# Nanobody variants against an MPN domain-containing protein

The target is an MPN domain-containing protein from Alphaproteobacteria, possibly a single domain of it.

Target sequence: MHRPILSSWTALLDYCRSVMQFEKHEQFRVLFLDRKNRLIADEVLGKGTIDRAPVYPREIIKRTLDLGAAAIILTHNHPSGDPTPSRSDIEMTQKIIQAAKAINISVHDHLIIGRNDIVSFKSLGLM

Starting nanobody (the binder, numbered sequentially along its chain): QVQLVESGGGLVQAGGSLRLSCAASGRTFSIFIMAWFRQAPGKEREFVAAVLRNGVAFYADSVKGRFTISRDNAKNTVFLQMNSLKPEDTAVYYCAAAGRNSNRRDPNSMSYWGQGTQVTVSS

This is the structural model for those sequences.
Amino acid sequence: MHRPILSSWTALLDYCRSVMQFEKHEQFRVLFLDRKNRLIADEVLGKGTIDRAPVYPREIIKRTLDLGAAAIILTHNHPSGDPTPSRSDIEMTQKIIQAAKAINISVHDHLIIGRNDIVSFKSLGLM
Amino acid sequence: QVQLVESGGGLVQAGGSLRLSCAASGRTFSIFIMAWFRQAPGKEREFVAAVLRNGVAFYADSVKGRFTISRDNAKNTVFLQMNSLKPEDTAVYYCAAAGRNSNRRDPNSMSYWGQGTQVTVSS
């Protein structure tokens, strides 16, 4: 599958909308990047039913290392359409950042995709 | 297009409590973040607490455990319960609001401000 270049903030957001905006179930998706921020892979690493998708930091780290990625972007959708971060979203993101820091993997952002908008953890000052 | 009106300030002895309120009116559907900032004489406006529309709250380290922020979305009102007040909490407290993708701690990211309410904590 060809993954478009994520060369700008607008392109990144458009990509995330295209793959997640209308998902009926919560998906946790990770974009894996090389040292020059080129997209290596785009993988769904957590799927739910109606409830929150389970996400395990050790699985994210394992995939990051397996792919030889230098950086990641975390994404997920809220099926409600409301991209407001939950406390659980914030806490899990902190755990992933802490684990990635220990092995020199950068976490560039966490994006929550809603029906009509996207919320950035970095823009909110949560990272 | 959004007005914020604070109330509940006043004079209180150290160790006491106050509850601030801030009512929003106008086109309130655009509000994502509601926050409290404070400014003491000769100092810069500083972050105190913020709450997202789903109730997730954030606090400055200096007020954690003593202050609680909450919001009632049906009434478009945010509250700040201030317990165990200290003289260093003396300041004008400002209510602020912002839309999505605004830094909750940065006063320059806020789109709307109230007029402020004085809180004075005596020894």

All structures and binding effects described here come from computation, and none has been measured.

## Val56→Ser + Ala57→Trp

The predicted interface for Val56→Ser + Ala57→Trp is far worse than that of the starting design, which remains the current lead. In the binder's CDR2, Val56 rests against target Ser86 and Arg87, and the Ala57 backbone hydrogen-bonds to that arginine. The variant has no reliable docked position. Serine offers less nonpolar surface and tryptophan adds considerable bulk, but their effects cannot be separated here.

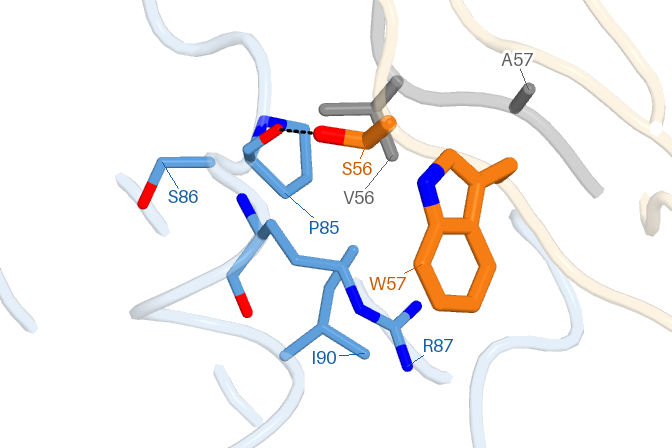
Val56→Ser + Ala57→Trp near target Pro85, Ser86, Arg87 and Ile90, with old side chains in gray, new ones in orange and target residues in blue. Each close-up shows one of several predicted models, with close polar atoms joined by dashes; only those that persist from model to model count as bonds in the text.

## Arg53→Ile + Arg104→Tyr

The Arg53→Ile + Arg104→Tyr variant is predicted to be a far worse binder than the current lead. Arg53 in CDR2 forms a salt bridge with target Asp82 and a hydrogen bond to Thr84, neither of which an isoleucine side chain can make. Arg104 in CDR3 hydrogen-bonds to the backbone of target Leu124 and Gly125 and lies against Leu126. With both arginines gone, the binder's placement becomes uncertain.

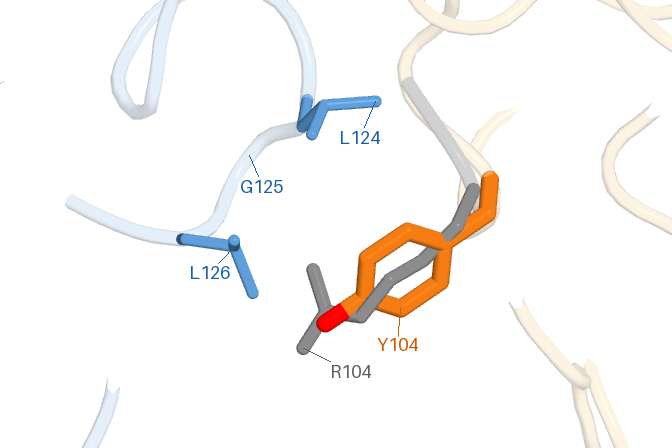
Arg104→Tyr beside target Leu124, Gly125 and Leu126, with the variant superimposed on the earlier design's pose.

## Leu52→Phe + Arg100→Ile

Against the target, Leu52→Phe + Arg100→Ile makes for a far better predicted binder, and the variant becomes the current lead. Leu52 in CDR2 touches target Thr84 and Pro85. The larger phenylalanine keeps both and also reaches Leu124 and Leu126.

In CDR3, Ile100 gives up the arginine's salt bridge to target Asp117 but still sits against Asp117 and Val119, and binder Asn101 gains contact with Val119. Fuller coverage of nonpolar surface plausibly outweighs the lost charge pair, though neither substitution can be credited alone.

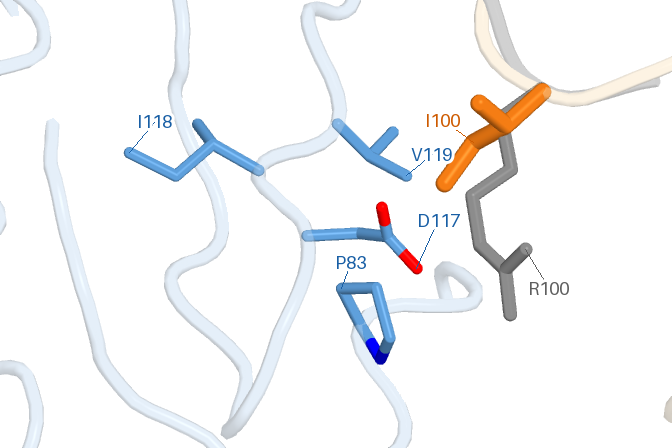
Arg100→Ile with target Pro83, Asp117, Ile118 and Val119.

## Asn101→Lys

Introduced into the binder, Asn101→Lys lowers the predicted affinity and is not kept. The Asn101 amide hydrogen-bonds to the backbone of target Ile118 and Ser120, and the residue nestles against Val119 and Ser123. Lysine only grazes Ser123, and binder Arg104 also loses a hydrogen bond to the target Leu124 backbone. A short amide, able to both donate and accept hydrogen bonds, seems to suit this strand better than a long, charged chain.

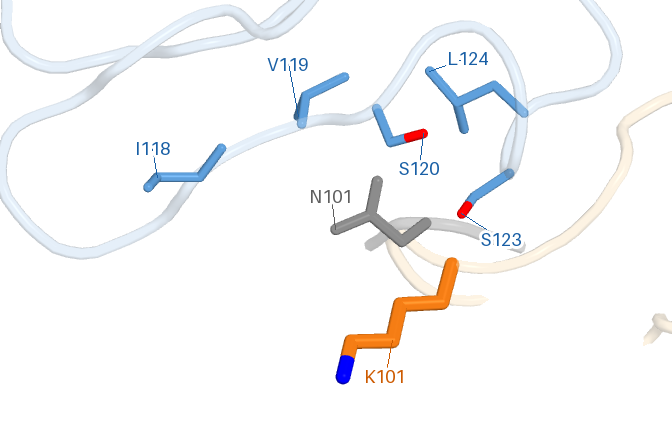
Asn101→Lys with target Ile118, Val119, Ser120, Ser123 and Leu124.

## Phe52→Val + Arg53→Tyr + Ile100→Asn + Asn101→Tyr

The modelled interface for Phe52→Val + Arg53→Tyr + Ile100→Asn + Asn101→Tyr is far worse than that of the current lead. No dependable complex emerges. In CDR2, valine is probably too short to reach the target leucines, and tyrosine lacks the charge to pair with target Asp82. In CDR3, a polar residue replaces the isoleucine next to target Val119, and a bulky ring replaces the amide that bonds to the target strand. Any of these could contribute.

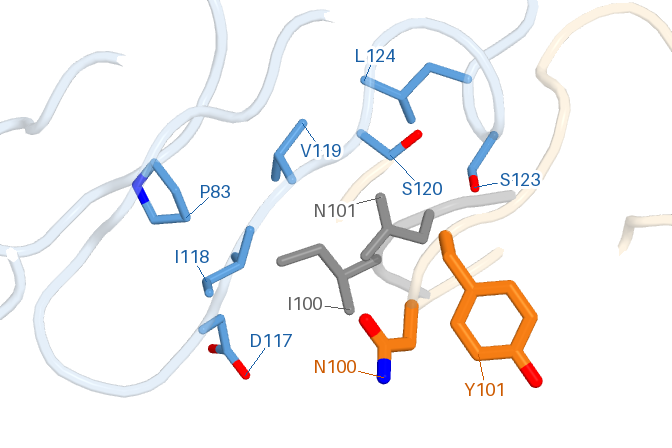
Asn101→Tyr and Ile100→Asn near target Asp117 to Ser120, with the variant overlaid on the earlier design's pose.

## Ile33→Thr + Ser102→Arg + Arg104→Tyr + Pro107→Glu

The Ile33→Thr + Ser102→Arg + Arg104→Tyr + Pro107→Glu variant is expected to bind better than the current lead and takes its place. In CDR1, Thr33 loses the isoleucine's faint contact with target Leu124. In CDR3, Arg102 skims target Ser123 and Leu124 as serine did, and position 107 has no stable contact before or after. Tyr104 keeps the backbone-to-backbone hydrogen bond with target Leu124 but drops the arginine's other interactions.

Elsewhere, binder Ile100 gains target Pro83, binder Phe32 loses Thr84 and Leu124, and binder Asn101 loses its bond to Ile118. These contacts do not explain the gain. Tyr104 is evidently acceptable here, which casts suspicion on Arg53→Ile in their earlier pairing.

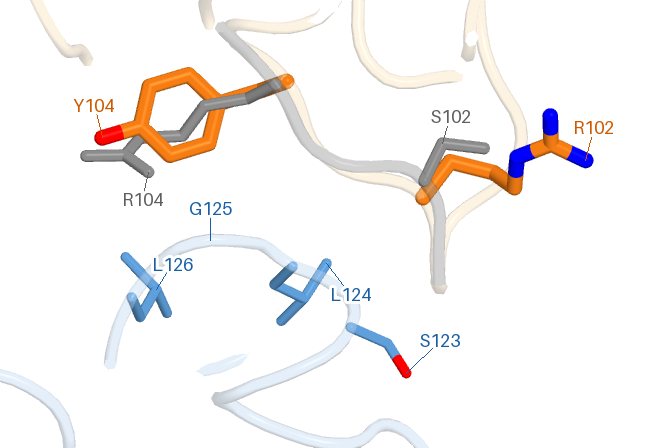
Arg104→Tyr and Ser102→Arg with target Ser123 to Leu126.

## Phe52→Leu + Arg53→Asn + Asn103→Gly + Arg105→Phe

Phe52→Leu + Arg53→Asn + Asn103→Gly + Arg105→Phe makes for a far worse predicted binder, so the current lead stands. The variant does not settle into a clear binding mode. It removes the ring that reaches target Leu124 and Leu126, the charge facing target Asp82, and the CDR3 side chain at 103 that lies against target Leu124. Binder Arg105 has no consistent contact to lose. Arg53 is again among the residues replaced, but never on its own.

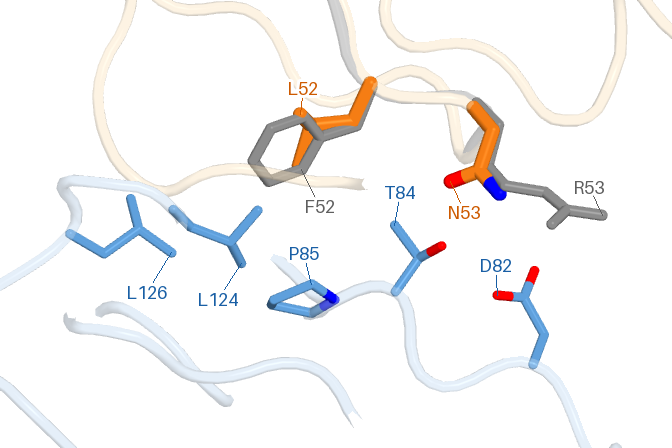
Phe52→Leu and Arg53→Asn near target Asp82, Thr84, Pro85, Leu124 and Leu126, with the variant placed on the earlier design's pose.

## Phe58→Met + Asn101→Tyr + Asn103→Ser + Tyr104→Trp

In the binder, Phe58→Met + Asn101→Tyr + Asn103→Ser + Tyr104→Trp sharply reduces the computed affinity and is discarded. Phe58 in CDR2 covers target Ile90 and Leu126, a nonpolar patch that flexible methionine may fill less well. The other substitutions alter CDR3 residues that hydrogen-bond to the backbone of target Ser120, Ser123 and Leu124. The variant's position is too uncertain to show which interaction gives way.

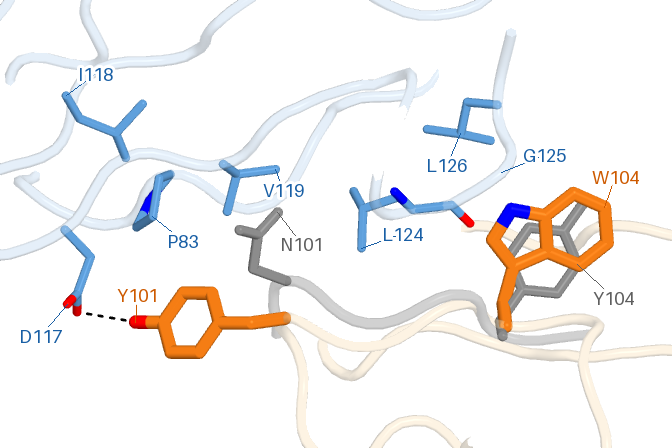
Asn101→Tyr and Tyr104→Trp with target Pro83, Asp117 to Val119 and Leu124 to Leu126.

## Asn103→Leu

The predicted interface for Asn103→Leu is worse than that of the current lead. Leucine preserves the main-chain hydrogen bond to target Ser123 but loses the asparagine's packing against target Leu124. A nonpolar neighbour on the target thus does not guarantee that a nonpolar side chain will help, and the smaller amide may simply fit better.

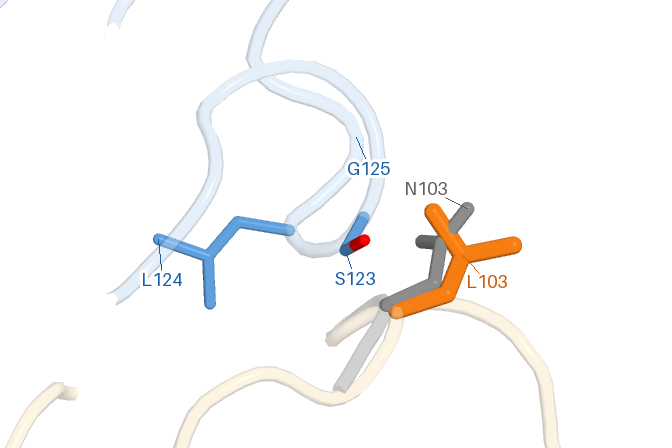
Asn103→Leu with target Ser123, Leu124 and Gly125.

## Phe52→Tyr

The Phe52→Tyr variant is predicted to bind less well than the current lead. Tyrosine still meets target Thr84 and Pro85 but no longer engages Leu124 and Leu126. The only chemical difference is a hydroxyl, which is probably awkward to accommodate beside the leucines. This isolated substitution supports a purely nonpolar ring at binder position 52.

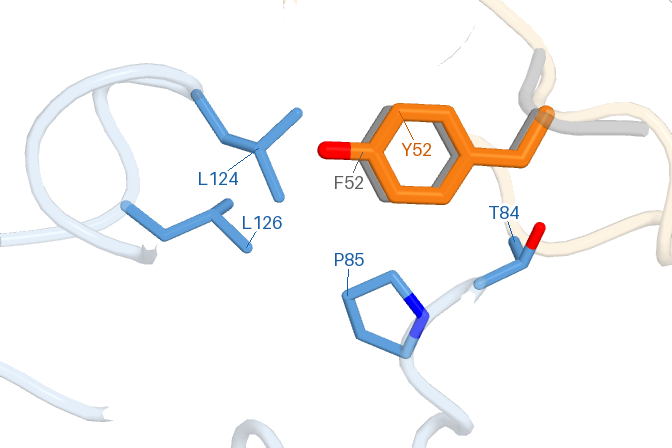
Phe52→Tyr with target Thr84, Pro85, Leu124 and Leu126.

## Phe58→Ile + Asn101→Thr

Against the target, Phe58→Ile + Asn101→Thr makes for a far worse modelled binder, and neither substitution is kept. No trustworthy docking arrangement is found. Isoleucine is nonpolar but lacks the broad face that Phe58 presents to target Ile90 and Leu126. Threonine is shorter than Asn101, which touches target Val119 and bonds to the Ser120 backbone. This pair alone cannot show which matters more.

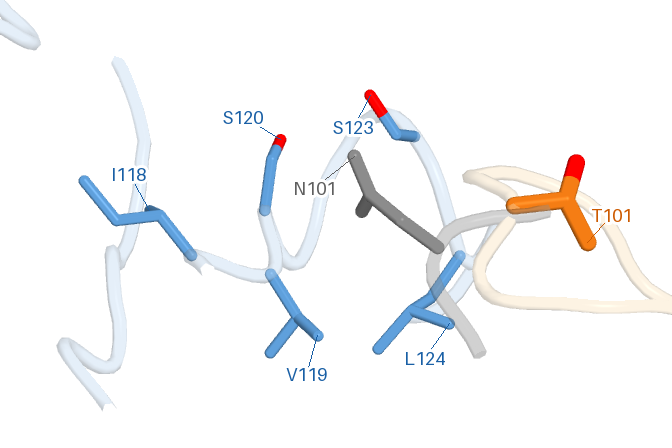
Asn101→Thr near target Ile118, Val119, Ser120, Ser123 and Leu124, with the variant superimposed on the earlier design's pose.

## Arg102→Ser + Asn103→Ile

Introducing Arg102→Ser + Asn103→Ile gives a much lower predicted affinity than the current lead's. Ser102, like the arginine, only brushes target Ser123 and Leu124. Ile103 keeps the backbone bond to target Ser123 and the contact with Leu124, and adds Gly125. Binder Asn101 even regains its bond to target Ile118, so the contacts do not account for the drop. Branching close to the backbone at 103 might strain the loop, or Arg102 might matter more than its contacts suggest.

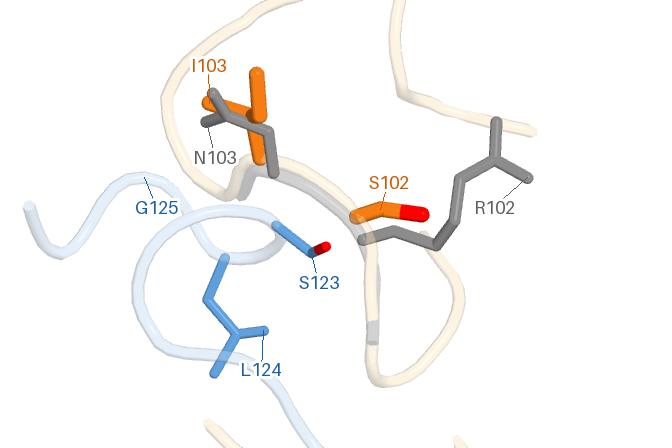
Asn103→Ile and Arg102→Ser with target Ser123, Leu124 and Gly125.

## Ala57→Trp + Asn103→Trp

The computed interface for Ala57→Trp + Asn103→Trp is worse than that of the current lead. Both positions keep their backbone hydrogen bonds, 57 to target Arg87 and 103 to target Ser123. Trp103 also lies against target Leu124 and Gly125, so no lost contact explains the result. The binder still docks with Trp57, hinting that Val56→Ser contributed to the earlier loss of a defined complex, although the backgrounds differ.

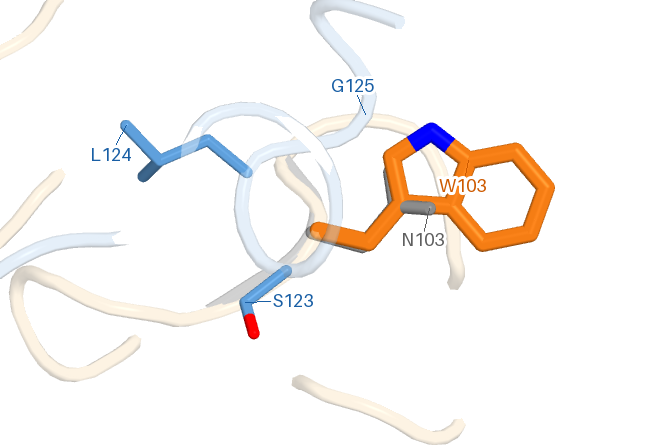
Asn103→Trp with target Ser123, Leu124 and Gly125.

## Ala57→Pro

The Ala57→Pro variant is expected to bind about as well as the current lead, which is retained. Proline has no backbone NH, and the hydrogen bond to target Arg87 gives way to a marginal contact. Either that bond contributes little, or a stiffer CDR2 makes up for it.

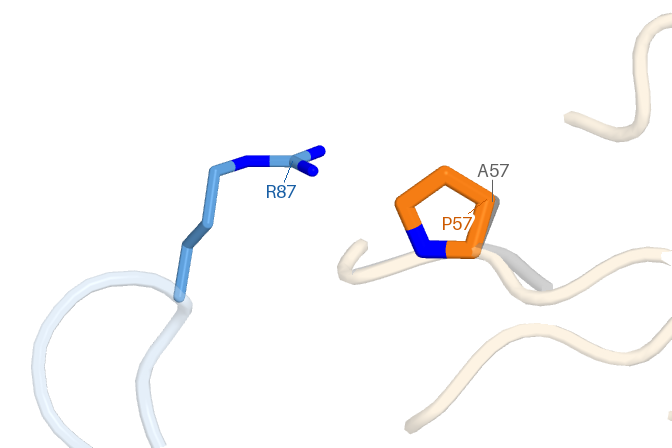
Ala57→Pro with target Arg87.

## Asn101→Thr + Arg105→Lys

Asn101→Thr + Arg105→Lys leaves predicted binding essentially unchanged and is not carried forward. Thr101 loses the bond to target Ser120 and only lightly touches Ile118, Val119, Ser123 and Leu124. Lys105 just reaches target Gly125, where arginine had no stable contact. Binder Phe52 loses target Leu124, and binder Ile100 loses Asp117 and Val119.

The contacts do not explain why these losses cost so little. Since Thr101 is tolerated here, Phe58→Ile is the likelier cause of the large drop when those two were combined.

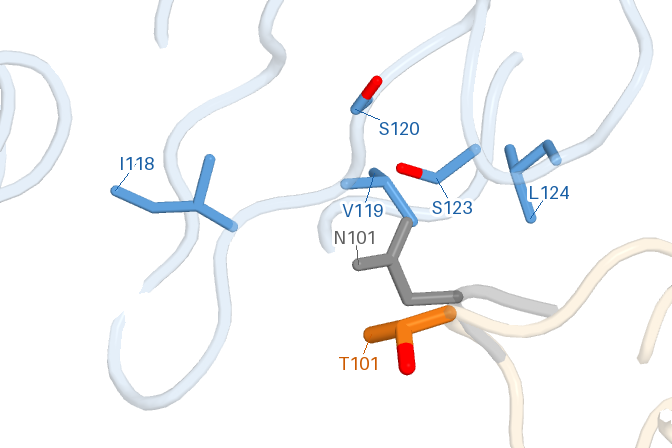
Asn101→Thr with target Ile118, Val119, Ser120, Ser123 and Leu124.

## Phe58→Val + Arg102→Phe

Introduced into the binder, Phe58→Val + Arg102→Phe greatly weakens the predicted affinity, and the current lead stays. Val58 loses target Ile90 and scarcely reaches Leu126, while binder Phe52 loses target Leu124. Phe102 remains as peripheral as the arginine. New contacts from binder Asn101 to target Ile118 and from binder Tyr104 to target Gly125 do not compensate. Uncovering the nonpolar patch is a plausible cause and fits the methionine and isoleucine variants at 58, though losing Arg102 may also count.

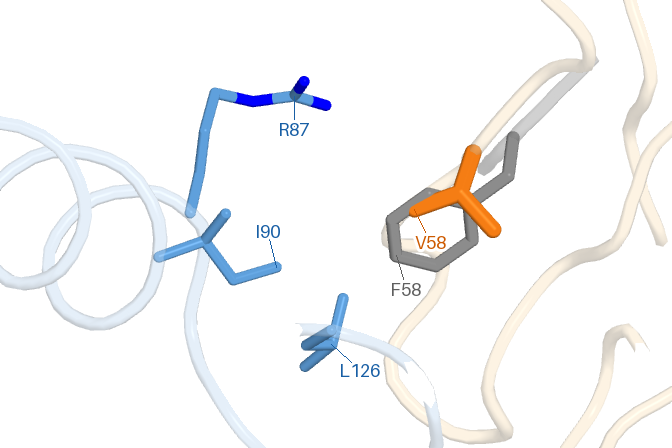
Phe58→Val with target Arg87, Ile90 and Leu126.

## Ser109→Gln

The modelled interface for Ser109→Gln is about equal to that of the current lead, and the serine stays. Ser109 in CDR3 has no lasting contact with the target, and the longer glutamine only grazes target Ser123. The position appears too peripheral for this change to matter.

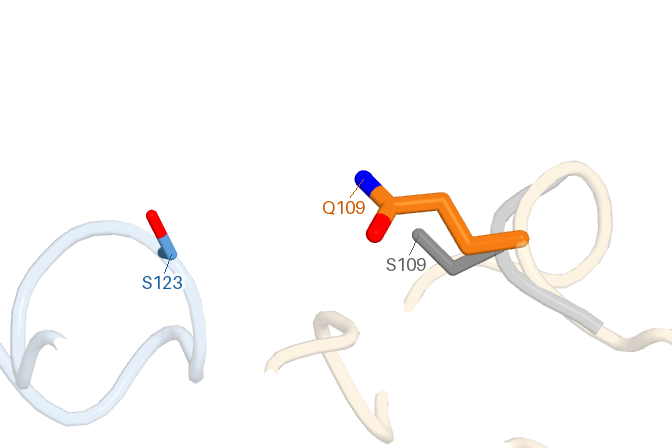
Ser109→Gln with target Ser123.

## Phe29→Ser

The Phe29→Ser variant is predicted to be a better binder than the current lead and replaces it. Neither side chain at this CDR1 position makes a stable target contact. Nearby, however, binder Phe32 gains packing against target Thr84, Val119 and Leu124, while binder Ile100 loses Pro83 and binder Asn101 loses Val119. The benefit is probably indirect, with the smaller residue letting CDR1 settle so that Phe32 meets the target.

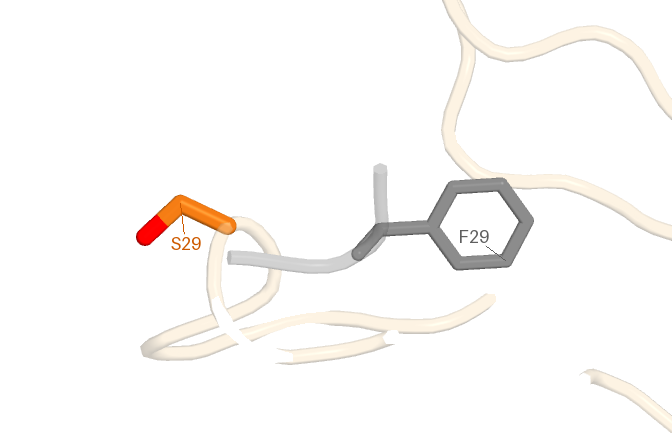
Phe29→Ser, with the previous binder overlaid on the variant's pose and no target residue close enough to be drawn.

## The final design

The best design overall carries Phe29→Ser + Ile33→Thr + Leu52→Phe + Arg100→Ile + Ser102→Arg + Arg104→Tyr + Pro107→Glu. It is predicted to bind far better than the starting nanobody, with a confidently modelled interface.

Final sequence: QVQLVESGGGLVQAGGSLRLSCAASGRTSSIFTMAWFRQAPGKEREFVAAVFRNGVAFYADSVKGRFTISRDNAKNTVFLQMNSLKPEDTAVYYCAAAGINRNYRDENSMSYWGQGTQVTVSS

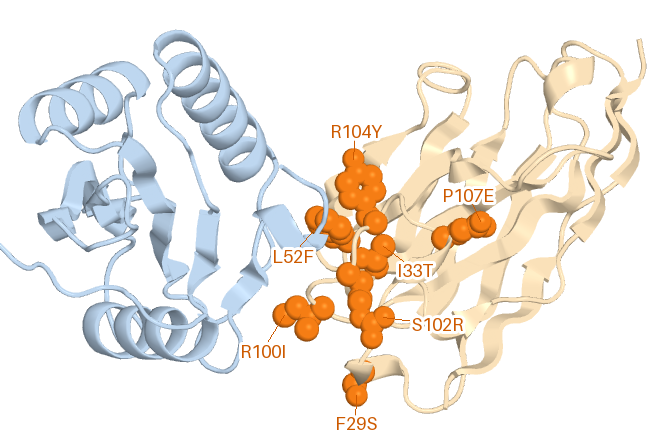
The whole final complex, with the target in pale blue, the binder in pale orange and side chains that differ from the start as orange spheres.

## What this target wants from a binder

The predictions favor nonpolar rings over the target's hydrophobic surface. Binder Phe52 spans target Thr84, Pro85, Leu124 and Leu126, binder Phe58 covers Ile90 and Leu126, and binder Phe32 meets Thr84, Val119 and Leu124, apparently helped by serine at 29. Tyrosine at 52 is disfavored, as is every variant that replaces Phe58, although that position is never changed alone.

Along the target's Asp82 to Arg87 stretch, the favored designs keep binder Arg53 paired with Asp82, Asn54 bonded to the Pro85 backbone, and Val56 against Ser86 and Arg87. The case for Arg53 and Val56 rests on combined substitutions, and Asn54 is untested. Position 57 tolerates proline.

In CDR3, the predictions favor nonpolar Ile100 beside target Val119, with no apparent need for a salt bridge to Asp117. Binder position 101 suits a small polar residue, asparagine or possibly threonine, rather than lysine. Binder Asn103 and Tyr104 pair their backbones with target Ser123 and Leu124, and Tyr104 also rests on Gly125 and Leu126 in the final model. Asparagine is best kept at 103, since every variant with a smaller or more hydrophobic residue there is predicted to bind worse, even when the backbone bond survives.